The starting design was a 71-residue minibinder that rested against loops of a bacterial cupin, using an N-terminal loop and three helices. Every structure and binding effect described here was computed, and none was measured.

Target sequence: MDNRSHREFHPVDPDDGWQVPSGYPDGIQQKVLAGGLDEGGRRGLRTRLLRFDPGSFTTRPFVHDYWEEVVLVSGDLEVGGQPFTPLTYACRPPGVAHGPFRSVGGCVLFEVHYFGPGEGDPA

Starting binder sequence: RPDREPSARDAARALRDSGDPRSQAIARQVMRDHAAVVRLRAAGGPAYERSLRDFARALDDLNDQYDYNQQ

Structure prediction before any mutation:
């Protein structure tokens, strides 16, 4: 995909490029670092930061059709009521429910999303 | 039908607008404790850590009261 061209070490702008992802509550925003997903077509690769403002939470677990690998980089995160601090890692295959989430002080996650071989492939 | 998750802000607003003094007091406490976390975050330290614990308790109270009011 053209949106994953080589880009060497560079500062990440902490202020630009944050958007609330579809279906997320206000206080949870993403910043796409590379790539993107076509969820309808079930293809692509996405690398993003996900940021929780202090007190942000969700009430229901998430489930999605893509793989997710995530590292808690900074701050605090509760998942299903269990607290975690940096560095903590999770790998979630498609269809695995996860959450609900809460961050009392706010947090930043580094996330990679992708579809497995054959997903979204016509053949 | 595009549904959004209710936010902590939505829950606090619902309690504030409920007409119930207990719910309103909880909403006010959540707003005060949130402001303390935001104010103290850059400095960190024991005061900030205390503000996190206070805010966590206020958020628990918010969720409990919000759920009670939905019954």

In the binder's N-terminal loop, R4 hydrogen-bonded to the backbone of target Y24 and formed a salt bridge with target D26. Binder E5 lay against target P25 and T59, hydrogen-bonding to the threonine and its backbone. In helix 1, A8 touched target F57 and R9 paired with target D26.

Helix 2 placed V37 against target P54. From helix 3, L52, F55, A56 and L59 together covered target P54, G55 and V104, while D60 formed a salt bridge with target R102. This design was the first baseline, the best so far, on which substitutions were made and against which they were compared.

## Trial 1: S7G and L52E

With S7G and L52E, the binder was less likely to bind, by the model. Loop residue S7 had grazed target P25 and F57, and L52 in helix 3 had rested on target V104. The variant had no reliable placement. A charge beside valine may have been costly, but glycine also loosens a backbone, and the effects were not separated.

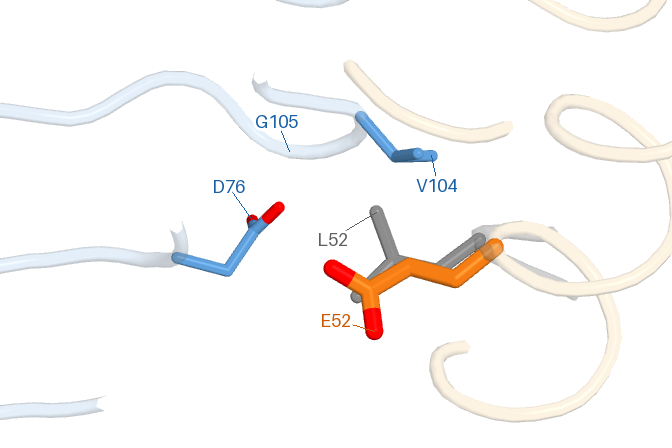
L52E near target D76, V104 and G105, with the old side chain in gray, the new one in orange and target residues in blue. In every panel, a dashed line is a polar contact in that particular model; the text counts only contacts that most of the models share.

## Trial 2: R9H

R9H was predicted to be tolerated, leaving the baseline unchanged. The shorter, mostly neutral histidine lost arginine's salt bridge to target D26 and found no lasting partner. That ion pair from helix 1 therefore seemed dispensable.

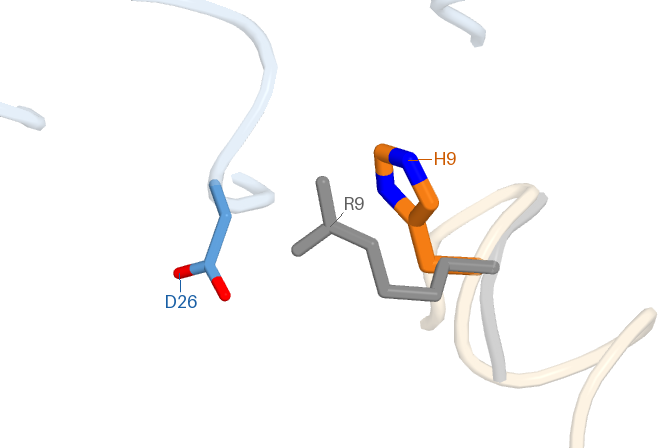
R9H beside target D26.

## Trial 3: E5T

The calculation disfavored E5T. Glutamate had reached from the binder's loop to target P25 and T59, supplying both packing and hydrogen bonds. Threonine is polar too, but perhaps too short to do the same, and the model could not place this variant with confidence.

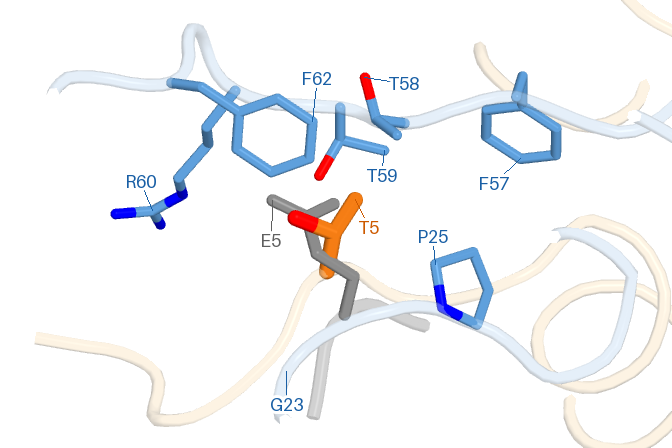
E5T among target G23, P25, F57, T58, T59, R60 and F62.

## Trial 4: R4Y and P6V

Together, R4Y and P6V were predicted to be damaging. Binder R4 had engaged target Y24 and D26, while P6 only brushed target F57 and T59. No dependable pose emerged. Losing arginine's charge or proline's restraint on the loop could each have contributed.

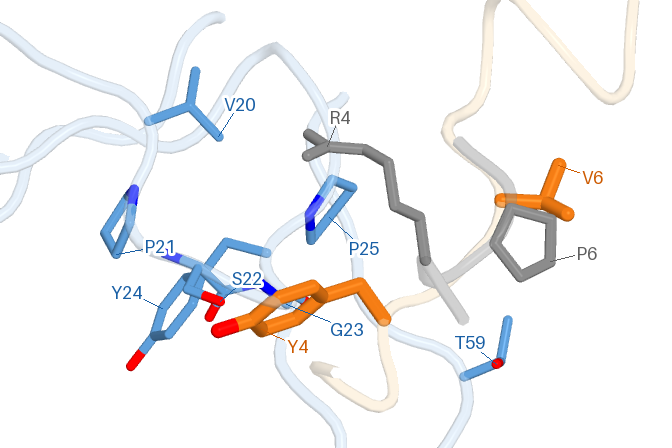
R4Y and P6V laid onto the earlier design's pose, near target V20, P21, S22, G23, Y24, P25 and T59.

## Trial 5: L59F

L59F was predicted to bind much more weakly. The helix 3 leucine had sat against target G55, where the lack of a side chain lets a partner approach the backbone closely. A rigid aromatic ring may have fitted that spot poorly, although the variant's position was too uncertain to tell.

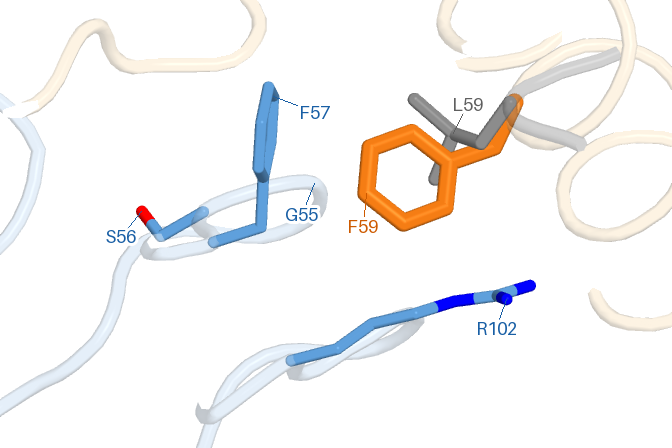
L59F near target G55, S56, F57 and R102.

## Trial 6: V30F and N63I

The calculation was indifferent to V30F with N63I, and neither was kept. Position 30 in helix 2 had no stable target contact before or after. In helix 3, I63 settled against target F57, which asparagine had only skimmed, and binder L59 gained contact with target F57 and R102. The added packing brought the pair no net predicted benefit.

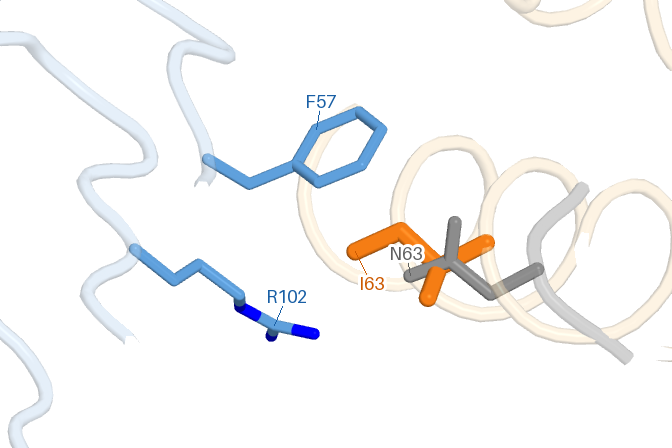
N63I beside target F57 and R102.

## Trial 7: R41E

R41E made binding less likely, by the model, and left no trustworthy pose. The helix 2 arginine had only lightly touched target P54 and G105, so its contacts explain little. Reversing the charge may have mattered, since exposed backbone carbonyls suit a hydrogen-bond donor better than a carboxylate.

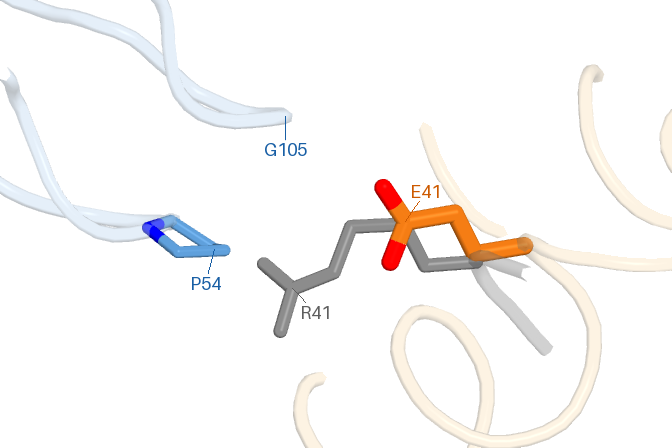
R41E near target P54 and G105.

## Trial 8: R4F and L59I

The combination of R4F and L59I was strongly disfavored by the calculation, with no convincing arrangement of the complex. Phenylalanine could not reproduce arginine's salt bridge to target D26. Isoleucine branches closer to the helix backbone than leucine and may have fitted target G55 less well. Either could have been responsible.

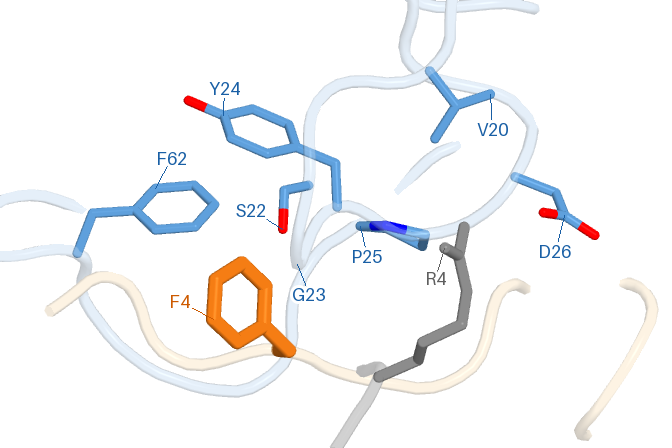
R4F laid onto the earlier design's pose, near target V20, S22, G23, Y24, P25, D26 and F62.

## Trial 9: A56L

A56L was predicted to be severely damaging. Alanine's methyl group had nestled against target V104 from helix 3, and the leucine variant could not be positioned reliably. Leucine normally suits a valine neighbor, so the difficulty was plausibly its shape at this close approach.

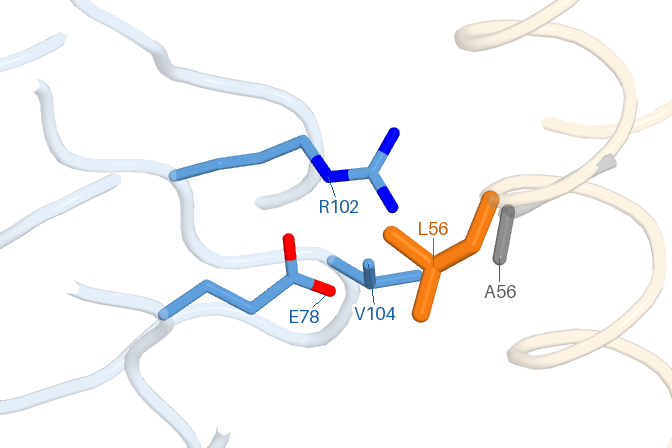
A56L laid onto the earlier design's pose, near target E78, R102 and V104.

## Trial 10: L59N

By the model, L59N was far less likely to bind. Asparagine put a shorter, polar side chain where leucine had covered target G55, and no firm pose resulted. Alongside L59F, this suggested that the site needed both leucine's shape and its nonpolar surface.

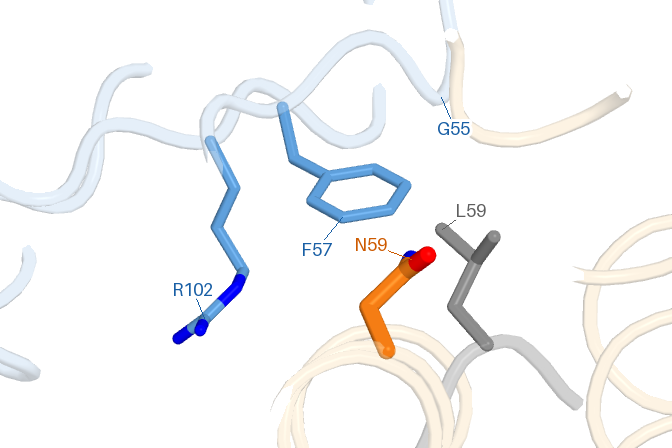
L59N near target G55, F57 and R102.

## Trial 11: R41H

Predicted binding became much weaker with R41H, and the binder's placement was unresolved. The loss was out of proportion to arginine's faint contacts with target P54 and G105. Histidine adds no negative charge, so arginine's own reach or positive charge may have been what counted.

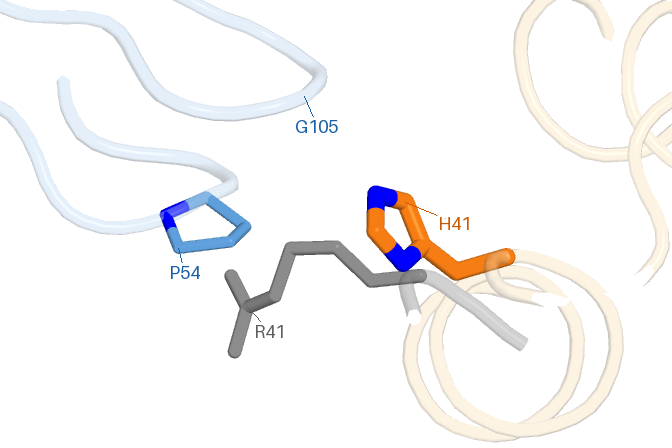
R41H beside target P54 and G105.

## Trial 12: A56Q

The calculation heavily disfavored A56Q. Glutamine brought extra length and a polar amide to the place where alanine had met target V104. It may have been hard to accommodate there, but the model offered no secure pose in which to check.

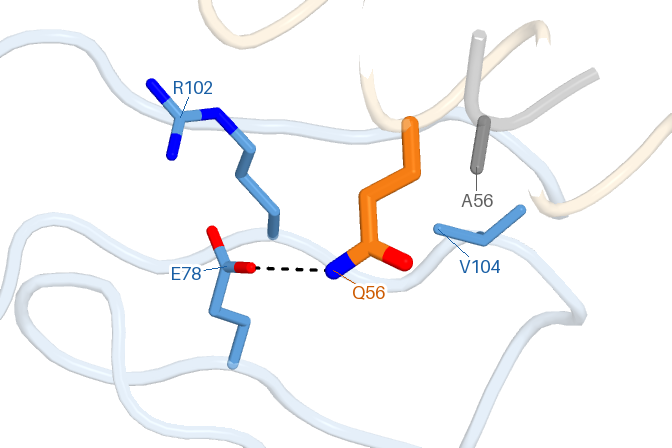
A56Q near target E78, R102 and V104.

## Trial 13: A56E

A56E, too, was predicted to be very damaging and gave no credible pose. Glutamate might in principle have paired with nearby target R102. However, target E78 also lay close, and holding a carboxylate against target V104 in place of a methyl group would probably carry a desolvation cost.

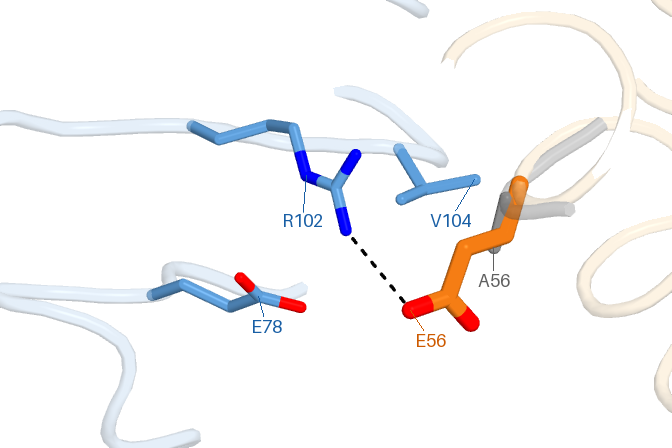
A56E near target E78, R102 and V104.

## Trial 14: R41M and D60F

The binder carrying R41M and D60F was far less likely to bind, by the model. Methionine removed the charge near target P54 and G105, while phenylalanine removed the acid that had linked helix 3 to target R102. With both changed and the pose uncertain, the importance of that salt bridge remained open.

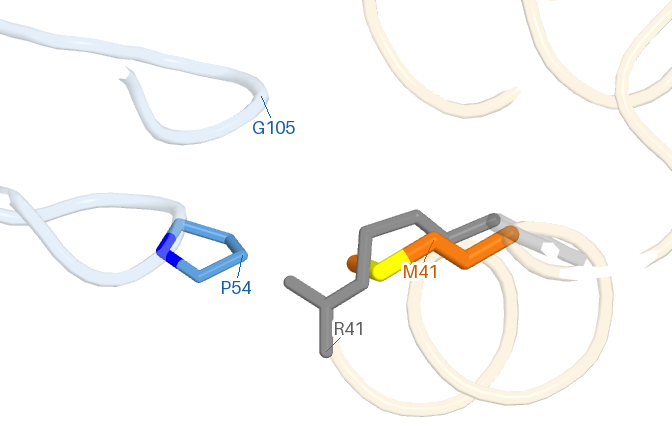
R41M laid onto the earlier design's pose, near target P54 and G105.

## Trial 15: N63T

N63T was predicted to be advantageous and entered the baseline. Threonine, like asparagine, made only glancing contact with target F57, but binder L59 now reached target V104. A small adjustment in how helix 3 sat may have helped; the contacts at position 63 itself did not explain the gain.

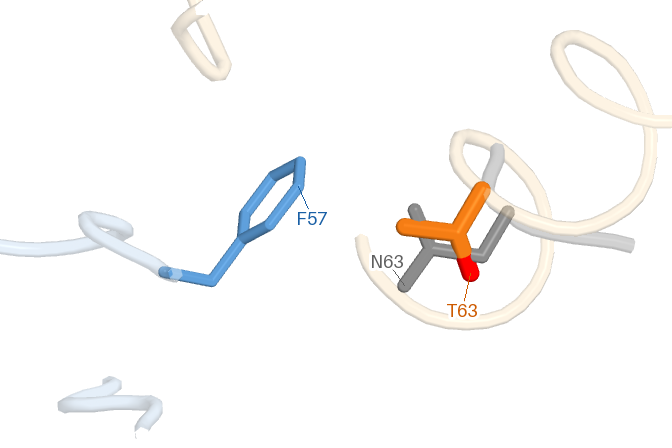
N63T beside target F57.

## Trial 16: A11Y

Added to N63T, A11Y was predicted to bind more tightly and was carried forward. Alanine in helix 1 had made no consistent target contact, whereas tyrosine extended to target F57. Covering that aromatic surface probably supplied the benefit, even though binder L59 lost its contact with target V104.

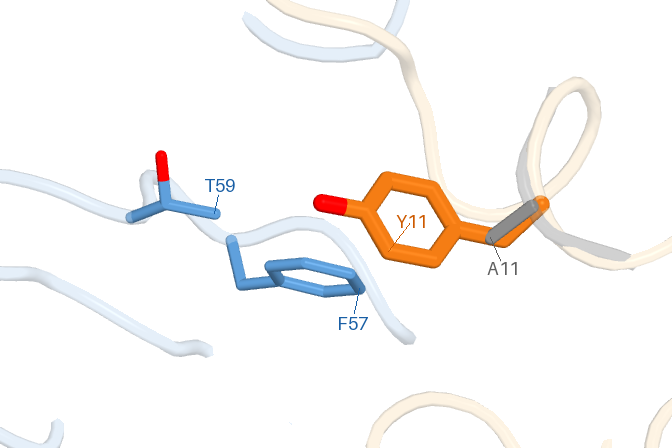
A11Y near target F57 and T59.

## Trial 17: A8K and A56K

A8K with A56K was predicted to be tolerated, with no real gain, so the baseline stood. Binder position 8 exchanged its contact with target F57 for one with target G55. K56 stayed against target V104 despite bringing a like charge near target R102, and binder L59 regained target V104.

Position 56 could therefore hold a long residue. Lysine's flexible, nonpolar stem may have made this possible, though A8K or the newer baseline could also have compensated.

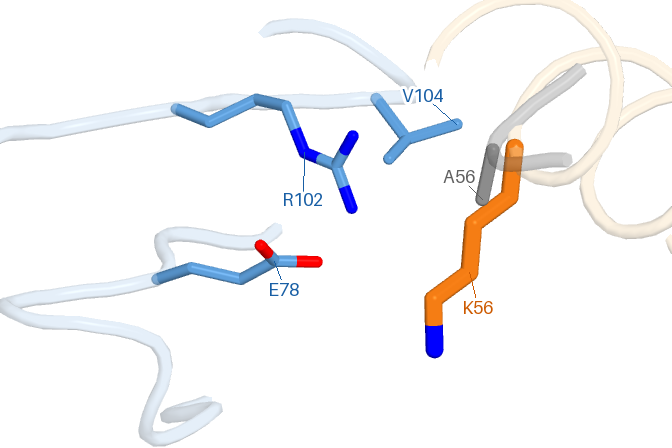
A56K near target E78, R102 and V104.

## Trial 18: R41M and A56W

Pairing R41M with A56W was strongly disfavored by the calculation, and no well-defined complex remained. The variant lost the arginine near target G105 and put a large, rigid ring where alanine had met target V104. Both positions had been sensitive to single substitutions, so neither could be singled out.

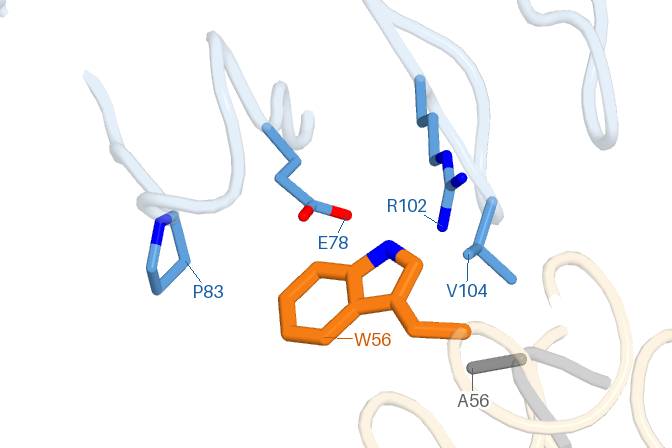
A56W near target E78, P83, R102 and V104.

## Trial 19: E5Q and S7G

With E5Q and S7G, the binder was more likely to bind, by the model, and became the new baseline. By this stage E5 lay against target P25 and T58, hydrogen-bonded to target T59 and formed a salt bridge with target R60. Q5 gave up the salt bridge, lying instead against target R60 and F62 and hydrogen-bonding to the backbone of target T59 and R60. A backbone-to-backbone hydrogen bond with target G23 persisted.

Binder position 7 remained peripheral, its light touch moving from target P25 and D26 to P25 and F57. Elsewhere, binder R9 lay against target D26 and paired with target D53, and binder L62 met target F57. Glutamine's amide can donate as well as accept hydrogen bonds, and glycine may have let the loop resettle, but their contributions could not be separated.

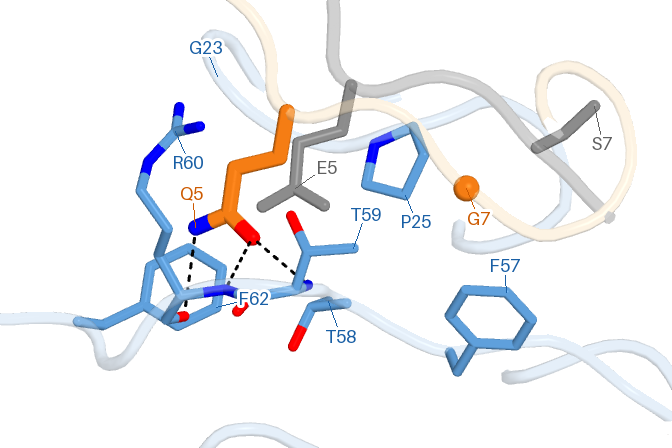
E5Q and S7G near target G23, P25, F57, T58, T59, R60 and F62.

## What the target asks of a binder

The best design overall carried E5Q, S7G, A11Y and N63T. The calculation favored it far above the start and placed its interface with confidence.

Final binder sequence: RPDRQPGARDYARALRDSGDPRSQAIARQVMRDHAAVVRLRAAGGPAYERSLRDFARALDDLTDQYDYNQQ

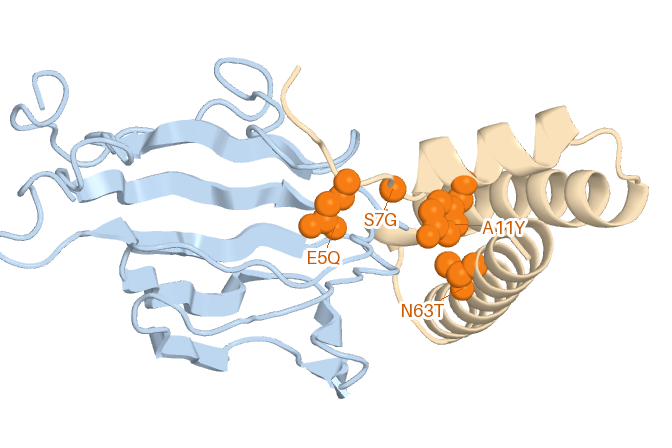
The final complex, with the target in pale blue, the binder in pale orange and side chains that differ from the start as orange spheres.

The predictions favored close, mostly nonpolar coverage of target P54, G55 and V104 by binder L52, F55, A56 and L59, with H34 also against target P54. Leucine was preferred at binder position 59 over both aromatic and polar replacements. Alanine was the safest choice at 56: leucine, glutamine and glutamate were strongly disfavored, and lysine was tolerated in the one combination tried.

Target F57 offered room for predicted improvement and ended up surrounded by binder A8, Y11, L62 and T63. An aromatic residue at 11, which also reached target T59, and a small threonine at 63 were each favored on their own.

Around these patches, the predictions favored long polar side chains able to reach the target's backbone. Glutamine served at binder position 5, in company with G7, whereas threonine was disfavored. Arginine at 41, which ultimately hydrogen-bonded to the backbone of target G105, was preferred over glutamate and histidine. Binder R4 and the pairing of binder D60 with target R102 were lost only in disfavored double substitutions, so keeping them was the cautious choice, while the early salt bridge from binder R9 appeared expendable.